A Case Study in Molecular Recognition: An Antibody Fv Against a Bacterial Monooxygenase

Target, an antibiotic biosynthesis monooxygenase from Paracoccaceae (possibly one domain of it): MAHVMITHSVADFGTWQQAFVDALPMRQEAGEKSAQIFRDAGDPNTITGLFEWDSADRAKEYVTSARLRTAMEGAGVTSQPQVTFLDGA
Starting binder, an antibody Fv: VH: QVQLQQSGAEVKKPGESLKISCEASGYDFTSHAIGWVRQMPGKGLEWMGIINPGNGAIRYSPPFQGQVTITADRSITTAYLEWSSLKASDTAMYYCARMQVWFDPNEERPWGQGTLVTVSS VL: DIQMTQSPDSLAVSLGERATINCESSQTLYFSNLNKNNLAWYQQKPGQPPKLLISWGSNRESGVPDRFSGSGSGTSFTLTISSLQAEDVAVYYCQQNGPRSYTFGQGTRLEIK

Predicted structure:
Amino acid sequence: MAHVMITHSVADFGTWQQAFVDALPMRQEAGEKSAQIFRDAGDPNTITGLFEWDSADRAKEYVTSARLRTAMEGAGVTSQPQVTFLDGA
Amino acid sequence: QVQLQQSGAEVKKPGESLKISCEASGYDFTSHAIGWVRQMPGKGLEWMGIINPGNGAIRYSPPFQGQVTITADRSITTAYLEWSSLKASDTAMYYCARMQVWFDPNEERPWGQGTLVTVSS
Amino acid sequence: DIQMTQSPDSLAVSLGERATINCESSQTLYFSNLNKNNLAWYQQKPGQPPKLLISWGSNRESGVPDRFSGSGSGTSFTLTISSLQAEDVAVYYCQQNGPRSYTFGQGTRLEIK
């Protein structure tokens, strides 16, 4: 079980959110177990997600994949996602 | 050869409108973002905003939100920076630059030559 | 927004000596997916646009002399010129590049002592 934080900007939250919801089957097949989505309090088009993943290796494979990059471009992601792998405290 | 060519220097009065341009060549215009940067006389560099011509996405730095308009015309591979009403405090050098959105170790980040805008009574 | 603070504001170094310019960010610039820090260094000479020297913390751009190097991680970064040349007189800027903004440091003026 791995924990992953991902932050990126988007052009339009509503458009991005719909694409994010539609991609749930793809993420679940890739190993996602849960997702919490937050909008930055100072810039609501900067999005942070907290994810639980089957394993760090599966998460790394997914976050570096061409499949994810294509999905993010189509969803209107406007920055290189910043990914942080997290350990429990 | 990747190049960004900016429009020429401008001398304007307060209250006038202005639209300056940044024409891109030597690459697929829709594949990279264009950013605008202000440099006030004797001051440092300030990012103003960024446009992704491929999907039309635009983001502004907070001090510039509502103060300028960034657009692009894909048919002539040109980005624009526009003021509806110039102020004397808008006197500065304005650069366009190709911004790297996605990691690529061989990505070039060319800058335009700059457009000097002078706003005085 | 991420604040970028450079030190010193100005620096004088003898020809052939090492010059060191520091940059601090108010938040980490580390991208675990890339194992890199999204920090760039620019050189600007009078009357010229800025020129990219270093991208992603330590990636020296094509055509940039190997005396220029970038180092550091997280929130603290350094540009080093190992043997200062006369043509290196310029103002140097650090810049962070996302995911939220594209903030520059205030600049460091480098001169020959």

Heavy-chain and light-chain residues belong to the binder, each chain numbered sequentially from its first residue; all other residues named are the target's. Both the structures and the outcomes described here were computed from predicted complexes, judged at the binding interface, and nothing was measured.

The starting binder sat over the loop holding S79, Q80 and P81, and the strand beside it holding Q82 and V83. Heavy-chain W102 lay against R69, E73, Q80 and P81. Light-chain F31, S32 and N33 lined the strand, and light-chain R100 formed a salt bridge with D40. Each mutant below was compared with the reference, the best design up to that point.

1. The first mutant carried two mutations: R to Q at heavy-chain position 59 and L to D at light-chain position 29. Heavy-chain R59 had packed against S9, while light-chain L29 only grazed Q82. With both mutations, the hold of the binder on the target was predicted to loosen greatly, and the reference stood. The model no longer settled on a reliable arrangement, so no new contacts can be described. One positive charge was lost and one negative charge gained, which may have suited a site containing acidic D40 poorly.

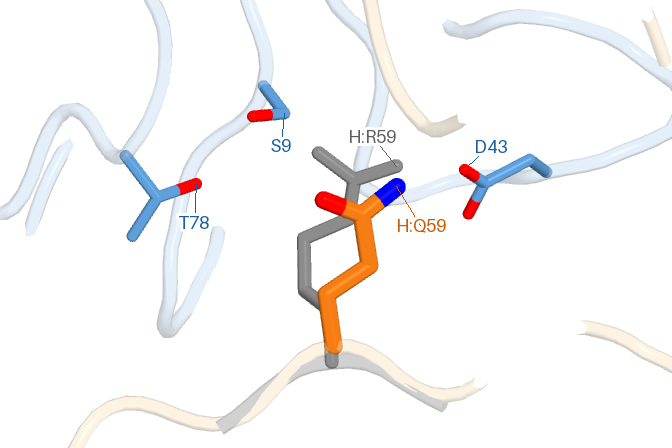
Heavy-chain R59 to Q, with the old side chain in gray, the new one in orange and target residues S9, D43 and T78 in blue. Here and below, any dashes link polar atoms that lie close in one sampled model; a bond that most other predictions lack is treated as absent in the text.

2. Next came F to I at light-chain position 31, N to Y at light-chain position 33 and R to K at light-chain position 100. F31 had packed on Q80, P81 and Q82; the N33 side chain had hydrogen-bonded to the backbone of P81 and V83; R100 had paired with D40. Taken together, these mutations were predicted to make the mutant bind the target much less tightly than the reference, which was kept. The binding pose became unreliable. Losing the aromatic ring at position 31 may have contributed, but the three effects cannot be separated.

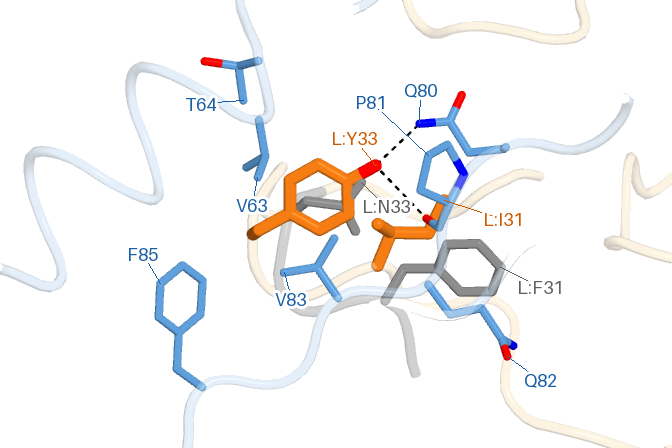
Light-chain N33 to Y and F31 to I, with target residues V63, T64, Q80, P81, Q82, V83 and F85.

3. Consider N to Y at heavy-chain position 55, R to V at heavy-chain position 59 and Y to L at light-chain position 30. Heavy-chain N55 had no steady contact, R59 packed on S9, and light-chain Y30 hydrogen-bonded to Q82 through its backbone. Relative to the reference, the predicted affinity of this mutant was sharply lowered, and the reference did not change. No dependable placement emerged. Valine is shorter than arginine and uncharged, which may have hurt at position 59, though either companion could also be responsible.

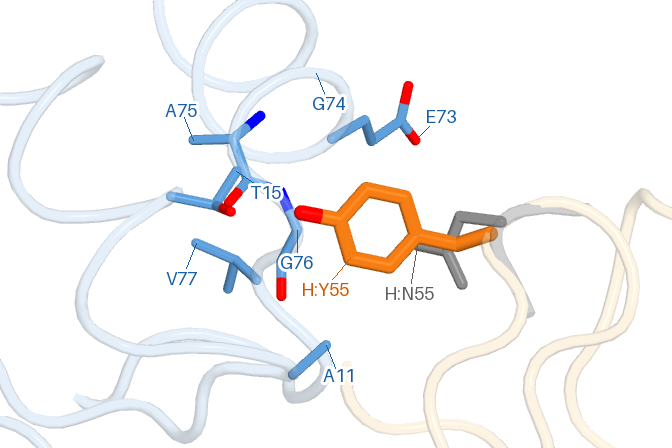
Heavy-chain N55 to Y, with target residues A11, T15, E73, G74, A75, G76 and V77.

4. This mutant combined T to V at light-chain position 28, S to K at light-chain position 32 and N to Y at light-chain position 33. T28 only brushed Q82. S32 hydrogen-bonded to V83 through both its backbone and its side chain and packed on F85, while N33 bonded to the backbone of P81 and V83. With the three mutations, the binder's hold on the target was predicted to loosen greatly, leaving the reference in place. The modelled complex was again unreliable. A long, charged lysine was probably a poor neighbour for greasy F85.

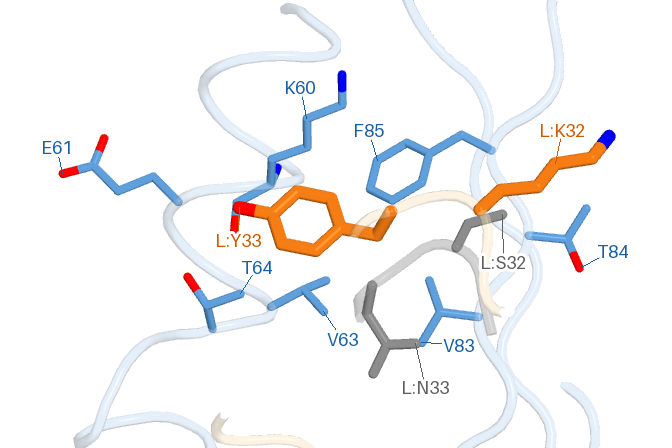
Light-chain N33 to Y and S32 to K, with target residues K60, E61, V63, T64, V83, T84 and F85.

5. Here the mutations were N to F at heavy-chain position 52, W to F at heavy-chain position 102 and N to Y at light-chain position 33. Heavy-chain N52 had no steady contact; W102 packed on R69, E73, Q80 and P81; light-chain N33 bonded to the backbone of P81 and V83. Taken together, they were predicted to make the mutant bind more tightly than the reference, and it became the new reference. Heavy-chain F52 now packed on E73 and T78, and F102 also reached M72, V77 and S79. Light-chain Y33 packed on V63, T64, Q82 and V83 and hydrogen-bonded to Q80 and to the backbone of P81. Heavy-chain N55 gained a bond to the backbone of G74, while light-chain S32 lost its backbone bond with V83. The added aromatic surface probably helped, though no single mutation can be credited.

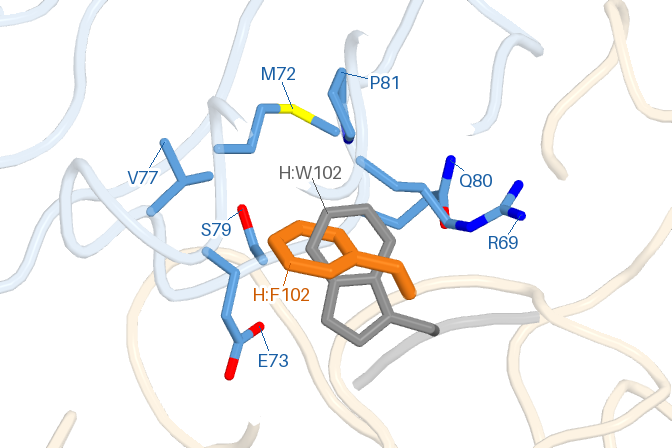
Heavy-chain W102 to F, with target residues R69, M72, E73, V77, S79, Q80 and P81.

6. Consider N to S at heavy-chain position 55, where the N side chain hydrogen-bonded to the backbone of G74. Relative to the reference, the predicted affinity was neither raised nor lowered to any clear degree, and the reference was retained. S55 bonded instead to the backbone of E73. Heavy-chain R59 lost its hydrogen bond to T78, while light-chain P99 gained a backbone bond to S79. Both side chains are small and polar, which may explain why one could stand in for the other.

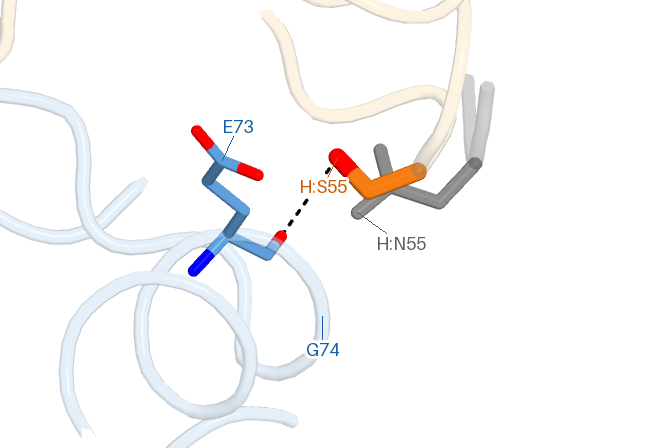
Heavy-chain N55 to S, with target residues E73 and G74.

7. Two neighbouring mutations followed: V to T at heavy-chain position 101 and F to H at heavy-chain position 102. V101 packed on T78 and S79, and F102 covered a broad patch from R69 to P81. With both in place, the hold on the target was predicted to loosen greatly, so the reference carried on. The model lost any trustworthy pose. Both replacements are more polar than the originals, a likely disadvantage where the old residues made packing contacts.

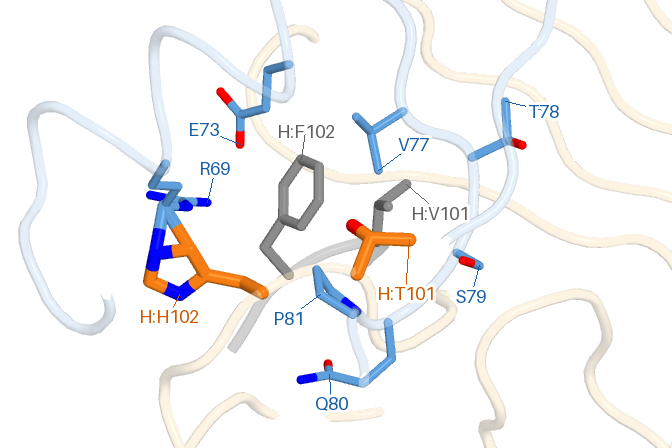
Heavy-chain F102 to H and V101 to T, with target residues R69, E73, V77, T78, S79, Q80 and P81.

8. The mutations were N to F at heavy-chain position 55, F to V at heavy-chain position 102 and Y to R at light-chain position 33. Heavy-chain N55 bonded to the backbone of G74, F102 packed broadly, and light-chain Y33 combined packing on V63, T64, Q82 and V83 with hydrogen bonds to Q80 and P81. Taken together, they were predicted to make the mutant bind far less tightly than the reference, which was unchanged. The binder's placement became uncertain. Two aromatic rings at the interface were lost, a plausible but unproven cause.

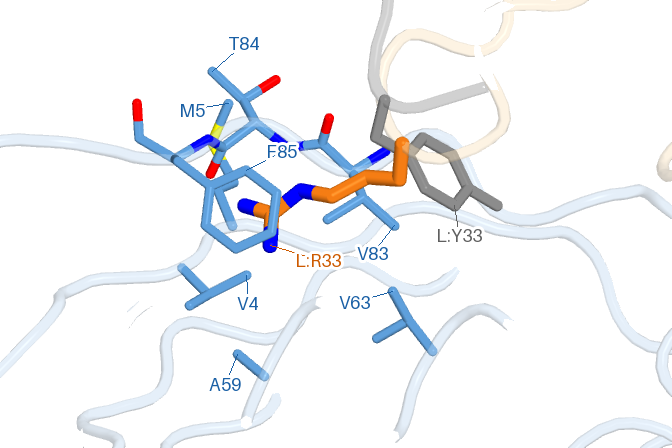
Light-chain Y33 to R, with target residues V4, M5, A59, V63, V83, T84 and F85.

9. Consider A to S at heavy-chain position 57 with S to V at light-chain position 32. In the reference, A57 lightly touched A11 and G76, and S32 lightly touched V83. Relative to the reference, the predicted affinity was greatly lowered, and the mutant was set aside. No reliable pose remained to examine. Such slight earlier contacts do not explain so large a loss, nor which mutation caused it.

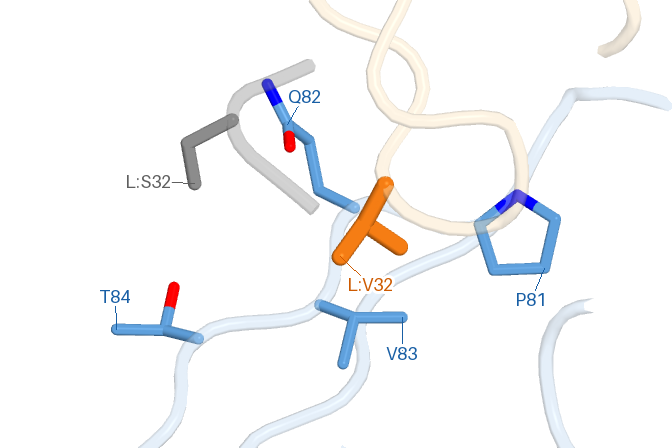
Light-chain S32 to V, with target residues P81, Q82, V83 and T84.

10. A single mutation, V to I at heavy-chain position 101, altered a residue that packed on T78 and S79. With it, the hold of the binder on the target was predicted to stay about the same, and the reference remained. I101 kept its packing on S79 but not on T78. Heavy-chain R59 lost hydrogen bonds to S9 and T78, while light-chain R100 gained one to T46. Isoleucine is only slightly larger than valine and equally greasy, which probably made the exchange mild here.

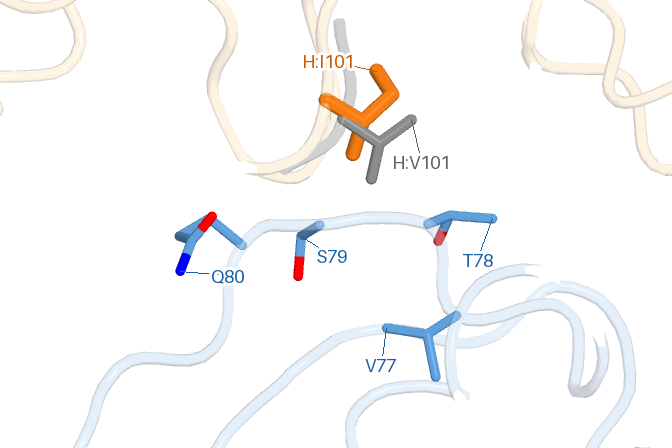
Heavy-chain V101 to I, with target residues V77, T78, S79 and Q80.

11. This mutant paired A to L at heavy-chain position 33 with A to G at heavy-chain position 57. A33 hydrogen-bonded to E73 through its backbone, and A57 only skimmed A11 and G76. Taken together, the mutations were predicted to make the mutant bind more tightly than the reference, and it took over that role. L33 packed on T78, as did heavy-chain I50, while G57 still grazed A11. Heavy-chain N55 gave up its bond to G74 and packed on T15. Leucine's larger greasy side chain probably favoured the new packing, but the share owed to G57 is unknown.

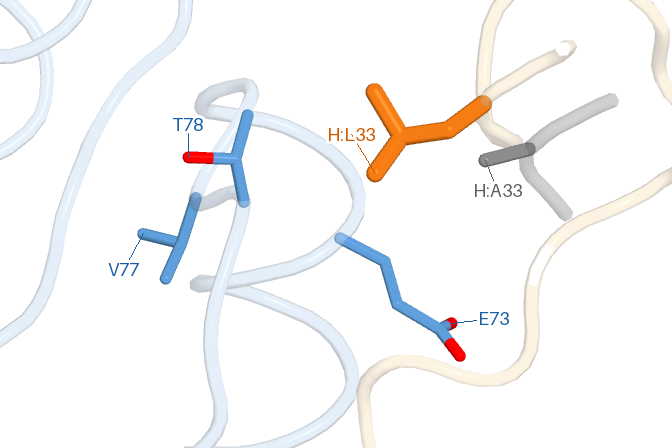
Heavy-chain A33 to L, with target residues E73, V77 and T78.

12. Consider N to T at light-chain position 97, where N made only a faint contact with S79. Relative to the reference, the predicted affinity was raised, and this mutant became the reference. T97 had no steady contact with the target, so the contacts do not explain the gain.

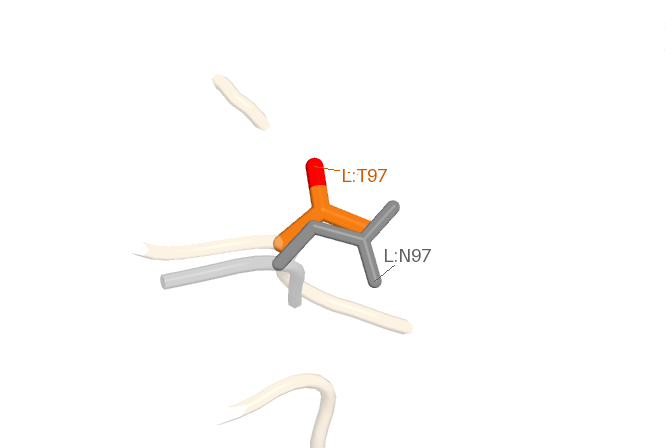
Light-chain N97 to T, with no target residue close enough to be drawn.

13. G to Y at light-chain position 98 replaced a residue that just touched S79. With this mutation alone, the binder's hold on the target was predicted to loosen greatly, and the reference was kept. The model gave no dependable arrangement. Glycine has no side chain beyond a hydrogen, so a bulky tyrosine may simply not have fitted.

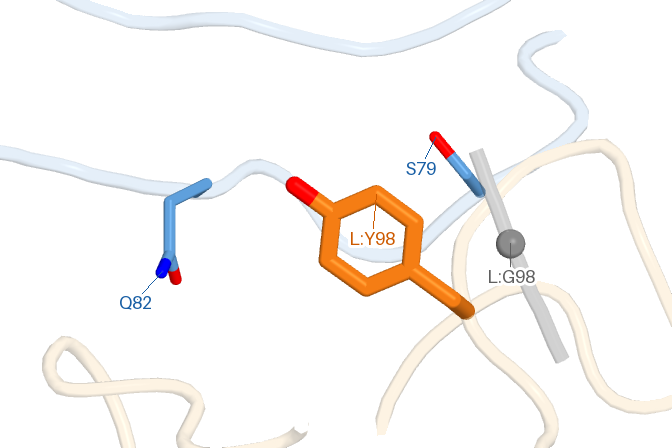
Light-chain G98 to Y, with target residues S79 and Q82.

14. V to I at heavy-chain position 101 was tried again, now on the newer reference, where V101 packed on T78 and S79. Taken alone, it was predicted to make the mutant bind the target far less tightly than the reference, which stood. I101 had no steady contact with the target. The contacts show the lost packing, but not why a change tolerated earlier failed in this background.

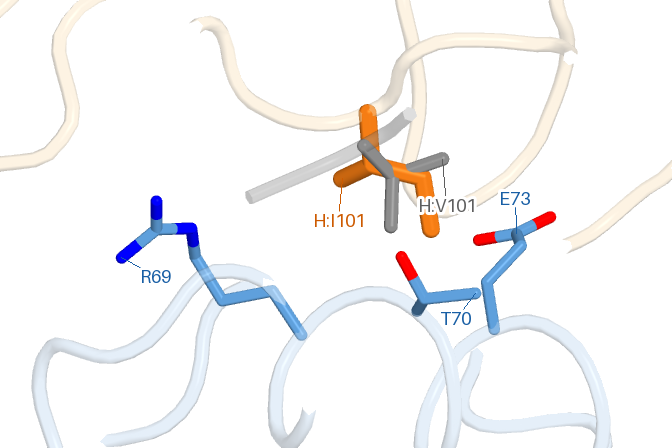
Heavy-chain V101 to I, with target residues R69, T70 and E73.

15. Consider N to S at heavy-chain position 55 with G to Y at light-chain position 98 and P to S at light-chain position 99. Heavy-chain N55 hydrogen-bonded to T15, light-chain G98 brushed S79, and P99 bonded to S9 through its backbone. Relative to the reference, the predicted affinity was greatly lowered, and the reference held. S55 packed on D12 and T15, Y98 only skimmed S79, Q80 and Q82, and S99 had no steady contact. Heavy-chain D104 also lost its salt bridge with R69, and losing that pairing of opposite charges may account for part of the decline.

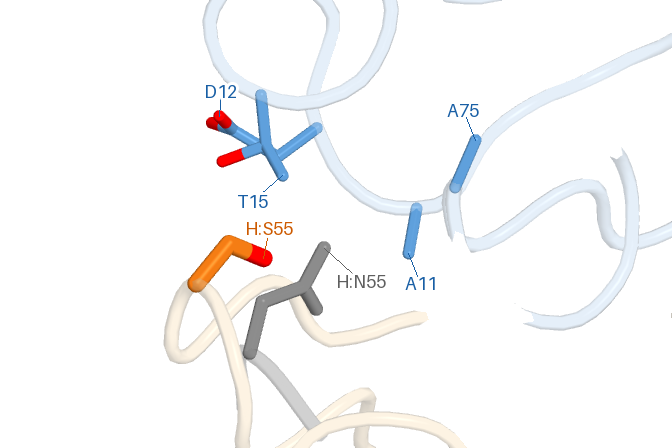
Heavy-chain N55 to S, with target residues A11, D12, T15 and A75.

The best design overall was the mutant from paragraph 12, predicted to bind far more tightly than the starting binder: VH: QVQLQQSGAEVKKPGESLKISCEASGYDFTSHLIGWVRQMPGKGLEWMGIIFPGNGGIRYSPPFQGQVTITADRSITTAYLEWSSLKASDTAMYYCARMQVFFDPNEERPWGQGTLVTVSS VL: DIQMTQSPDSLAVSLGERATINCESSQTLYFSYLNKNNLAWYQQKPGQPPKLLISWGSNRESGVPDRFSGSGSGTSFTLTISSLQAEDVAVYYCQQTGPRSYTFGQGTRLEIK

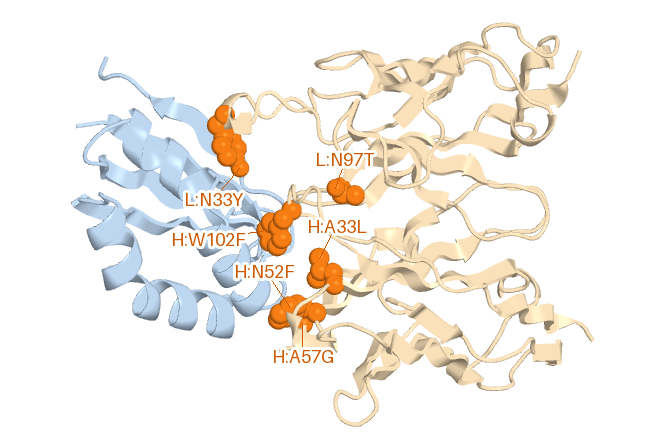
The whole final complex, with the target in pale blue, the binder in pale orange and the side chains that differ from the start as orange spheres.

What this target wants from a binder, as far as the predictions go, is a greasy and aromatic centre held by polar and charged contacts around it. At heavy-chain position 102 they favor phenylalanine, which lies across R69, M72, E73, V77 and S79 to P81; histidine and valine appeared only in failed combinations. Heavy-chain F52 and L33 add packing around A11, E73 to G76 and T78, though each arrived with other mutations. Heavy-chain V101 is best left alone, since isoleucine was neutral in one background and costly in another.

On the light chain, tyrosine at position 33 packs on V63, T64, P81 and V83 and also hydrogen-bonds. It failed in two combinations before succeeding in a third, so its value seems to depend on its partners. F31 and S32 are worth keeping, although their replacements were never tested singly. Glycine at position 98 has the clearest support: tyrosine there failed alone and again in company. Threonine at position 97 helped on its own, for reasons the contacts do not show.

Charge matters at the edges. The final model pairs heavy-chain R59 with D43, light-chain R100 with D40, and heavy-chain D104 with R69. The predictions favor keeping these residues, though the evidence from replacing either arginine is confounded by accompanying mutations. Heavy-chain position 55 suits a small polar residue: serine matched asparagine when tested alone, while tyrosine and phenylalanine appeared only in failures. Further negative charge near E73 is best avoided, since heavy-chain D104 and E107 already lie close to it.